Nanobody substitutions against a Rhododendron pentatricopeptide repeat-containing protein

Target sequence, possibly one domain of the protein: MYAKCGEIADSRKVFDGMRKRNIVTWTCIIAGYAWNGLGEEAISTFMVMKRCNIYANDLTMVSIIKACGLVGDLRLLRKFMRN

Starting nanobody sequence: QVQLVESGGGLVQAGDSLRLSCAASGRTDSLEVVAWFRQAPGKEREFVAAINLLIDRTYYADSVRGRFTISKDNAKNTVNLRMNSLKSEDTAIYYCAAATNFRRRGLGRPDFYDYWGQGTQVTVSS

This is the structural model for those sequences.
């Protein structure tokens, strides 16, 4: 899963075109962003995921913790860990 | 469809402050980033500032950092640009732009943005 998520440009286009997205597809895109150093994109995508009422699993949260570290914004980390 | 309308432009003196507003209407729930660009006569449109609407992070061109502040007002569905310590070099038409997909590396590129306002003139006299 993570190896496929590392191909961000093509993966995001496919993801944006999907009509139905589940925890696996959201986690894949978020992980791709986080592990390619694109922390702000990872966190932004996570916020969209939450607005769609898709709840994070442990794998999603590992990626978000990494993304928050990349961004260096402890307020965002604190906000997400309260949930 | 999203419509953007800028307001707040005008003629001011160097050292003055001015506040621009960008009002968004239509399908605004899909917007992820709003930016301000400016274009002086005979020059290319240049990036001024942006705000990521999802995480509230802000970004500034070096020429305006510390003088300009971008912010959003969710109640009014507007994005504002407060411009302090204005200089004659800040004279330009200011444009509001918006996109539905945040990309950090795309913020300074006009072709990244899907929607544009008509612009508002800011003139700073000495």
């Amino acid at each position: 899963m993570y190896a496929k998520c590392g191909e961000i440009a093509d993966s995001r286009k496919v993801f944006d075109g999907m009509r139905k997205r589940n925890i696996v597809t959201w986690t894949c895109i978020i992980a791709g962003y986080a592990w390619n150093g694109l922390g702000e994109e990872a966190i932004s995508t996570f916020m969209v995921m939450k607005r769609c009422n898709i709840y994070a699993n442990d794998l999603t949260m590992v990626s978000i913790i990494k993304a928050c570290g990349l961004v260096g914004d402890l307020r965002l980390l604190r906000k997400f860990m309260r949930n | 469809q999203v419509q953007l309308v800028e307001s707040g432009g005008g003629l001011v003196q160097a050292g003055d402050s001015l506040r621009l507003s960008c009002a968004a209407s239509g399908r605004t729930d899909s917007l992820e980033v709003v930016a301000w660009f400016r274009q002086a006569p005979g020059k290319e449109r240049e990036f001024v500032a942006a705000i990521n609407l999802l995480i509230d992070r802000t970004y500034y061109a070096d020429s305006v950092r510390g003088r300009f502040t971008i912010s959003k007002d969710n109640a009014k569905n507007t994005v504002n640009l407060r411009m302090n310590s204005l200089k004659s070099e800040d004279t330009a038409i200011y444009y509001c732009a918006a996109a539905t997909n945040f990309r950090r590396r795309g913020l300074g590129r006009p072709d990244f943005y899907d929607y544009w306002g008509q612009g508002t003139q800011v003139t700073v006299s000495s």

The site was mostly helical. It included the target's acidic Glu40 and Glu41, polar Ser44, basic Arg51 and hydrophobic Ile43, Met47, Val48, Val71 and Leu76, with Leu38 and Asp73 in loops. Both chains are numbered sequentially, without an antibody numbering scheme.

All structures and outcomes came from computation, and none was measured. Each variant was built on the baseline, the best design up to that point, and compared with it.

1. Arginine went in place of the nanobody's Tyr59 (CDR2), which had packed against and hydrogen-bonded to target Glu40, and glutamine in place of Asn101 (CDR3), which had hydrogen-bonded to target Arg12. The variant was a stronger predicted binder and became the baseline. Arg59 formed a salt bridge with Glu40, Gln101 bonded to target Tyr33, and binder Asn52 gained a hydrogen bond to Glu40. Charge pairing plausibly helped, though neither substitution was tested alone.

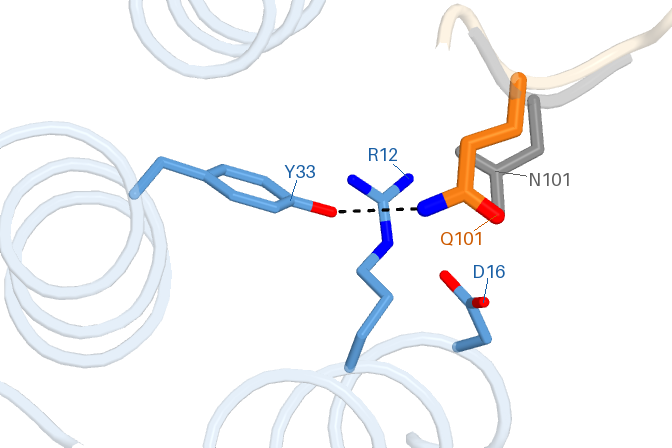
Glutamine in place of Asn101 near target Arg12, Asp16 and Tyr33, with the old side chain gray, the new one orange and target residues blue. In every panel, a dashed line is a polar contact in that particular model; the text goes by what most predictions agree on, which may be fewer bonds.

2. Threonine replaced Leu54, which had rested on target Ser44 and Met47; asparagine replaced Ile55, on Glu40, Ile43 and Leu76; and arginine replaced Phe102, on Glu40 and Glu41. With these introduced, predicted binding was severely impaired. No reliable pose emerged, perhaps because three hydrophobic packing residues had become polar or charged.

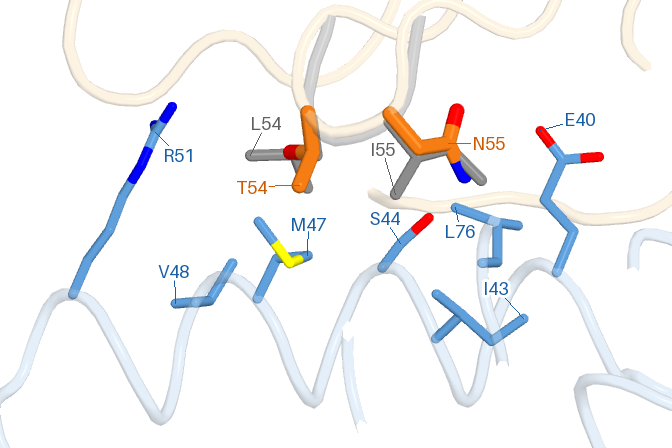
Asn55 and Thr54 overlaid on the earlier pose, near target Ile43, Met47 and Leu76.

3. Tyrosine took the place of Leu54, which lay against target Ser44 and Met47. In CDR3, lysine replaced Arg104, whose backbone bonded to target Glu41, and isoleucine replaced Arg105, which grazed it. The combination was predicted to lower affinity sharply. It could not be placed confidently; the bulky ring at 54 was one possible cause.

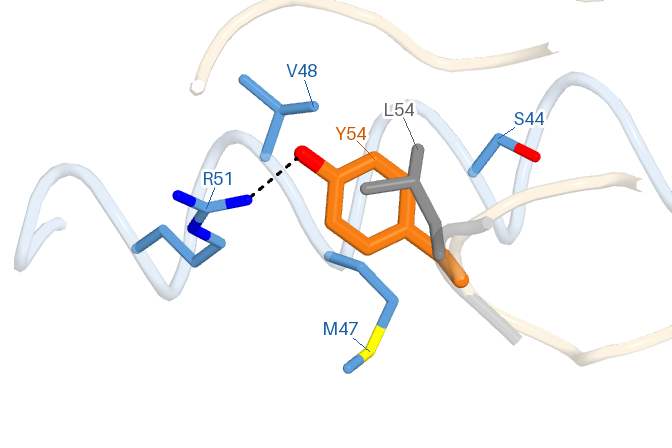
Tyrosine in place of Leu54, near target Ser44, Met47, Val48 and Arg51.

4. Tryptophan went in place of Asp29 (CDR1), which skimmed target Arg51; leucine in place of Asn52, hydrogen-bonded to Glu40 and Ser44; and asparagine in place of Phe102, packed on Glu40 and Glu41. The prediction: a much worse binder. Its position on the target was uncertain. Leucine cannot make side-chain hydrogen bonds and asparagine offers little packing surface, so either might have contributed.

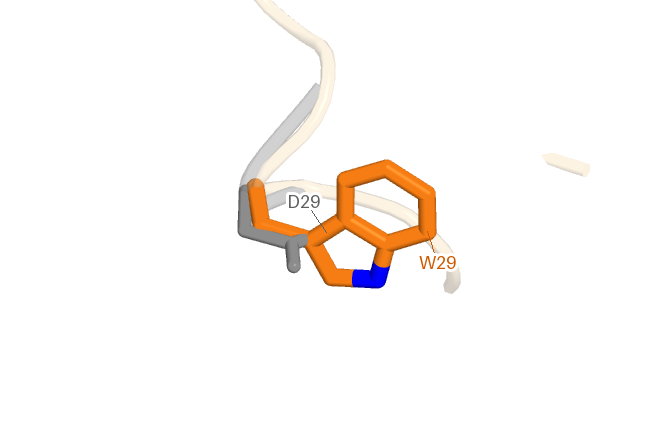
Tryptophan in place of Asp29, overlaid on the earlier pose, with no target residue close enough to draw.

5. Aspartate replaced Glu32, which just reached target Val48, and leucine replaced Phe102, on Glu40 and Glu41. Tyrosine replaced Arg57, which had salt-bridged to target Glu40 and Asp73 and packed on Glu40 and Val71. This was a large predicted loss for binding. No dependable complex formed, possibly because a positive charge had been removed from between two acids.

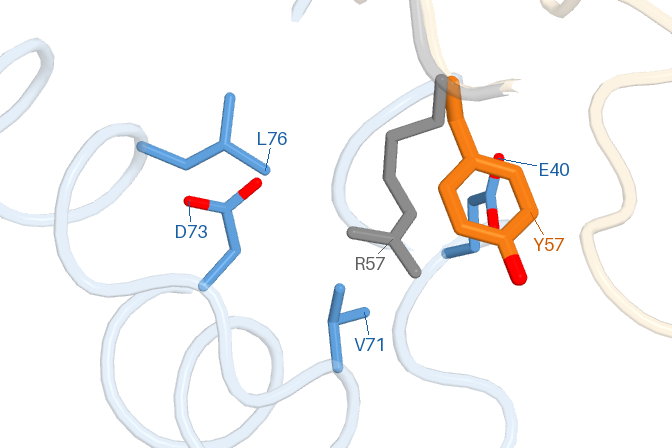
Tyrosine in place of Arg57, overlaid on the earlier pose, near target Glu40, Val71 and Asp73.

6. Glutamine went in place of Glu32, valine in place of Leu54 and histidine in place of Arg103. The leucine had packed on target Ser44 and Met47, while the other two only brushed Val48 and Glu41, respectively. The variant was expected to bind more tightly and became the baseline. The pose shifted: Gln32 hydrogen-bonded to Ser44 and its backbone, while Val54 packed on Met47 and Phe80 and made a backbone bond to Lys79. His103 remained peripheral. Binder Arg57 traded its Asp73 salt bridge for a bond to the Val71 backbone, and Asn52 lost Ser44. The smaller valine and neutral amide may have allowed a better fit.

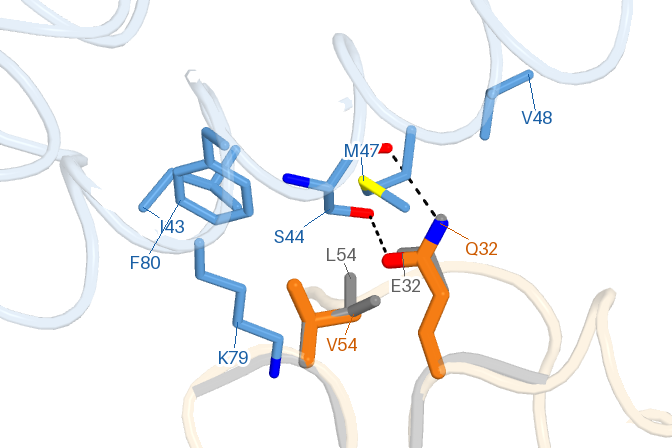
Val54 and Gln32 near target Ser44, Met47, Lys79 and Phe80, with the old binder overlaid on the new pose.

7. Histidine replaced Arg27, which had no stable contact; arginine replaced Gln32, the partner of target Ser44; and lysine replaced Arg57, which held target Glu40 and Val71. The variant was a far weaker predicted binder. No trustworthy pose was found. Arginine may have been too long at 32, and lysine keeps the charge at 57 but offers fewer hydrogen-bonding directions.

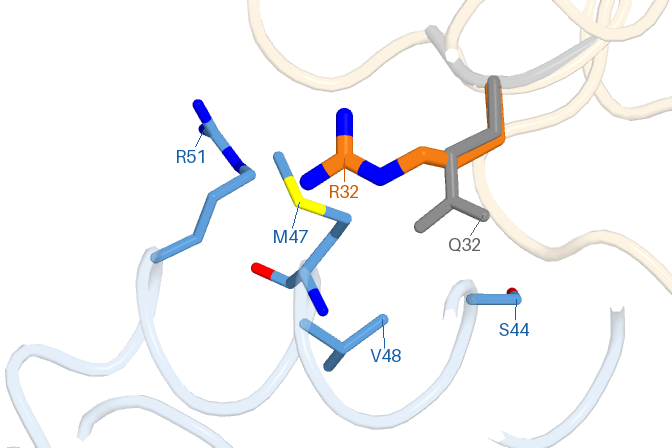
Arginine in place of Gln32, overlaid on the earlier pose, near target Ser44, Met47 and Arg51.

8. Aspartate went in place of Ser30, which leaned on target Arg51; valine in place of Ile55, packed on Glu40, Ile43, Val71 and Leu76; and proline in place of Thr58, which lacked a steady contact. Predicted binding improved, and this became the baseline. Asp30 added a salt bridge and a backbone hydrogen bond to Arg51. Val55 kept Glu40 and Val71, and Pro58 made no lasting contact. Binder Val54 gained packing on Leu76, and Arg104 on Leu38 and Glu41. The new charge pair was a plausible contributor.

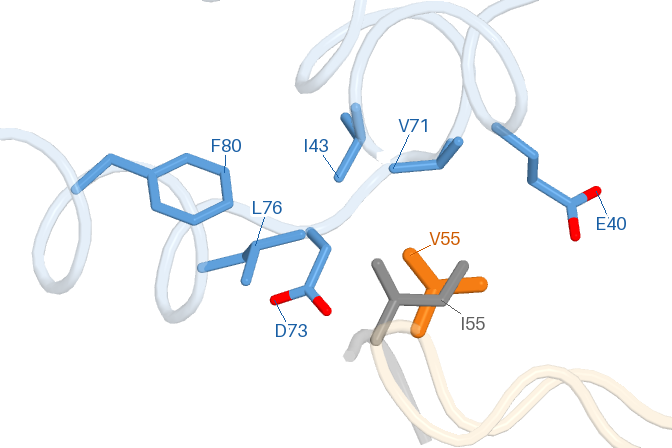
Valine in place of Ile55, near target Glu40, Ile43, Val71 and Leu76.

9. Tyrosine returned in place of Arg59, the salt-bridge partner of target Glu40. Leucine replaced Thr100, whose backbone bonded to target Arg51, and isoleucine replaced Gln101, by now only grazing Ser44 and Val48. The set was predicted to lower affinity. Both aliphatic residues packed on target Phe15, and Tyr59 hydrogen-bonded to Glu40. The added packing apparently did not repay the lost salt bridge and backbone bond.

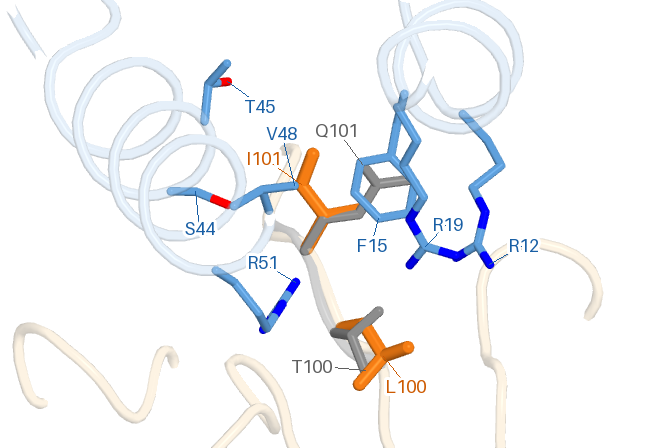
Ile101 and Leu100 near target Phe15, Ser44 and Arg51, with the old binder overlaid on the new pose.

10. Alanine took the place of Val55, packed on target Glu40 and Val71, and glutamine that of Arg57, bonded to Glu40 and the Val71 backbone. The computed result: a much worse binder. Ala55 scarcely reached the target, and Gln57 merely packed on Glu40. Lost bulk and lost charge could both have mattered.

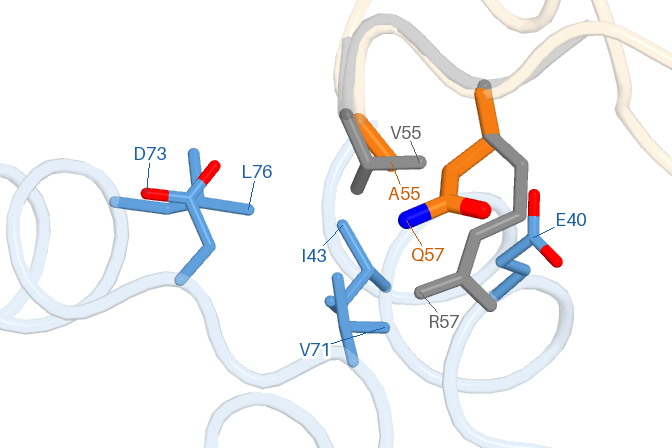
Ala55 and Gln57 near target Glu40, Val71 and Asp73.

11. Isoleucine replaced Gln32, hydrogen-bonded to target Ser44, and threonine replaced Val55, on Glu40 and Val71. The pair was a large loss for predicted binding. Ile32 packed on Ser44 and Met47 without hydrogen bonds, while Thr55 bonded to Glu40 but lost Val71. This suggested that polar and nonpolar contacts were not interchangeable here.

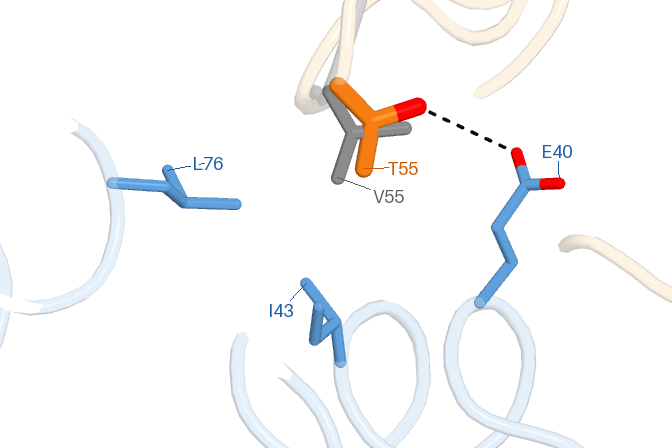
Threonine in place of Val55 near target Glu40, Ile43 and Leu76, with the old binder overlaid on the new pose.

12. Glutamate went in place of Asp30, paired with target Arg51, while tyrosine replaced Asn52 and lysine replaced Arg59, both partners of target Glu40. The variant was expected to bind far more loosely. It had no convincing pose despite unchanged charges, so side-chain size and shape probably mattered too.

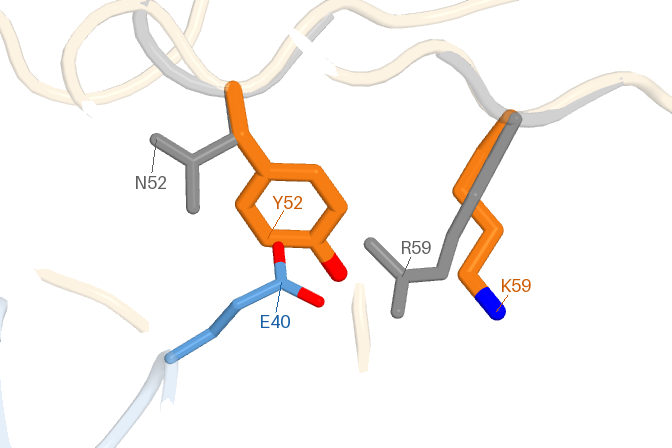
Tyr52 and Lys59 overlaid on the earlier pose, near target Glu40.

13. Histidine replaced Arg59, salt-bridged to target Glu40, and threonine replaced Phe102, which covered Glu40 and Glu41 and bonded to Ser44 through its backbone. This was a much weaker predicted binder. No pose was well supported. Histidine is mostly neutral and threonine small, so both may have loosened the hold on the acids.

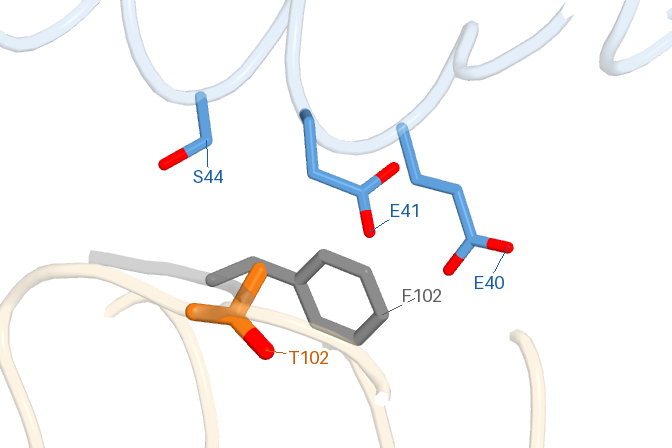
Threonine in place of Phe102, overlaid on the earlier pose, near target Glu40, Glu41 and Ser44.

14. Tyrosine went in place of Asp30, paired with target Arg51; threonine in place of Val54, on Met47 and Leu76; and isoleucine in place of Arg59, paired with Glu40. Once these were introduced, predicted binding fell steeply. Tyr30 kept only packing and a backbone bond to Arg51, Thr54 lost Met47, and Ile59 had no stable partner. Binder Arg104 also lost its packing and its Glu41 salt bridge. The missing charge pairs likely explained part of the drop.

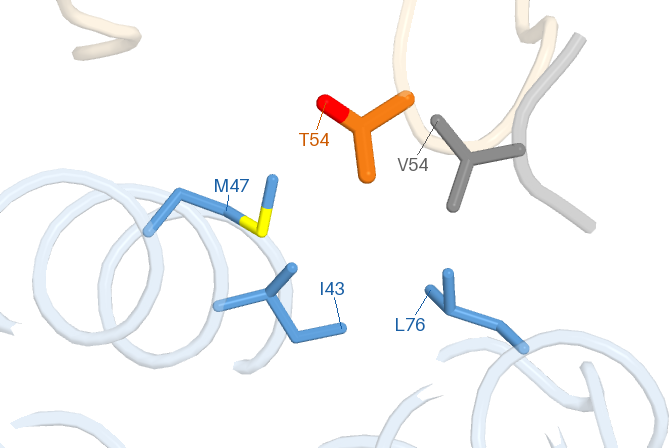
Threonine in place of Val54, near target Ile43, Met47 and Leu76.

15. Glycine replaced Asp30, paired with target Arg51; isoleucine replaced Arg57, bonded to Glu40 and Val71; and serine replaced Arg104, which lay on Leu38 and salt-bridged to Glu41. The substitutions were predicted to lower affinity greatly. Gly30 hardly met Arg51, Ile57 only packed on Glu40, and Ser104 hydrogen-bonded to Glu41. These neutral contacts seemed poor replacements for salt bridges.

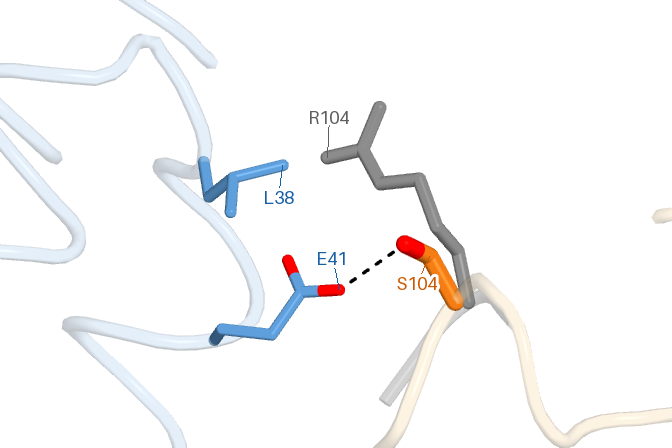
Serine in place of Arg104 near target Leu38 and Glu41, with the old binder overlaid on the new pose.

16. Leucine went in place of Arg57, bonded to target Glu40 and Val71, and tryptophan in place of Phe102, on Glu40 and Glu41. The prediction: a far worse binder. No credible pose remained. The lost charge, the larger ring or both could have been responsible.

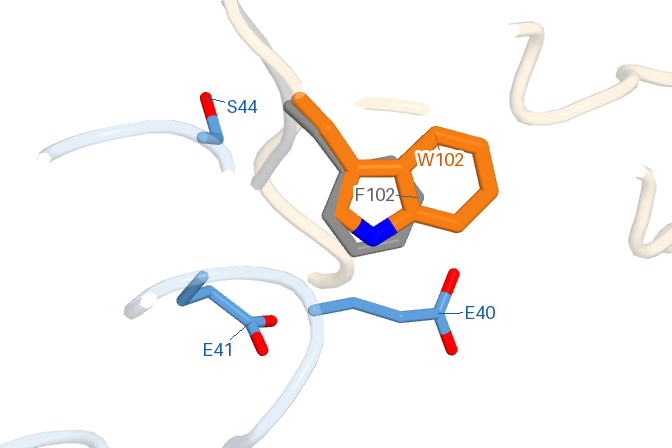
Tryptophan in place of Phe102, overlaid on the earlier pose, near target Glu40, Glu41 and Ser44.

Variant 8, which carried the substitutions of variants 1 and 6, was the best overall. It was predicted to bind far better than the start, with moderate confidence in its interface.

Final sequence: QVQLVESGGGLVQAGDSLRLSCAASGRTDDLQVVAWFRQAPGKEREFVAAINLVVDRPRYADSVRGRFTISKDNAKNTVNLRMNSLKSEDTAIYYCAAATQFHRRGLGRPDFYDYWGQGTQVTVSS

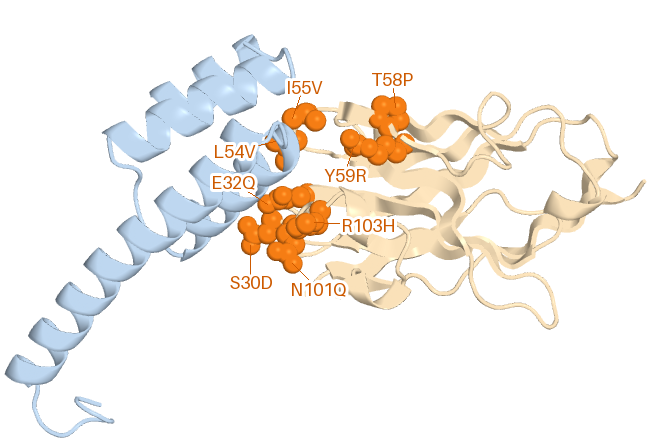
The final complex, with the target pale blue, the binder pale orange and side chains that differ from the start as orange spheres.

The predictions favored a binder that surrounded target Glu40 with Arg57, Arg59 and the small amide of Asn52, laid Phe102 across Glu40 and Glu41, and met Glu41 and Leu38 with Arg104. Target Arg51 suited aspartate at 30 and a backbone bond from Thr100, while Ser44 suited glutamine at 32. Compact hydrophobic valines at 54 and 55 fitted target Met47, Leu76 and Val71.

The predictions disfavored polar residues at 54 or 55, tyrosine at 54, alanine at 55, and every tested replacement for Asp30, Gln32, Asn52, Arg57, Arg59, Phe102 or Arg104, even lysine for arginine. Because substitutions always came in groups, these preferences for single positions remained inferences.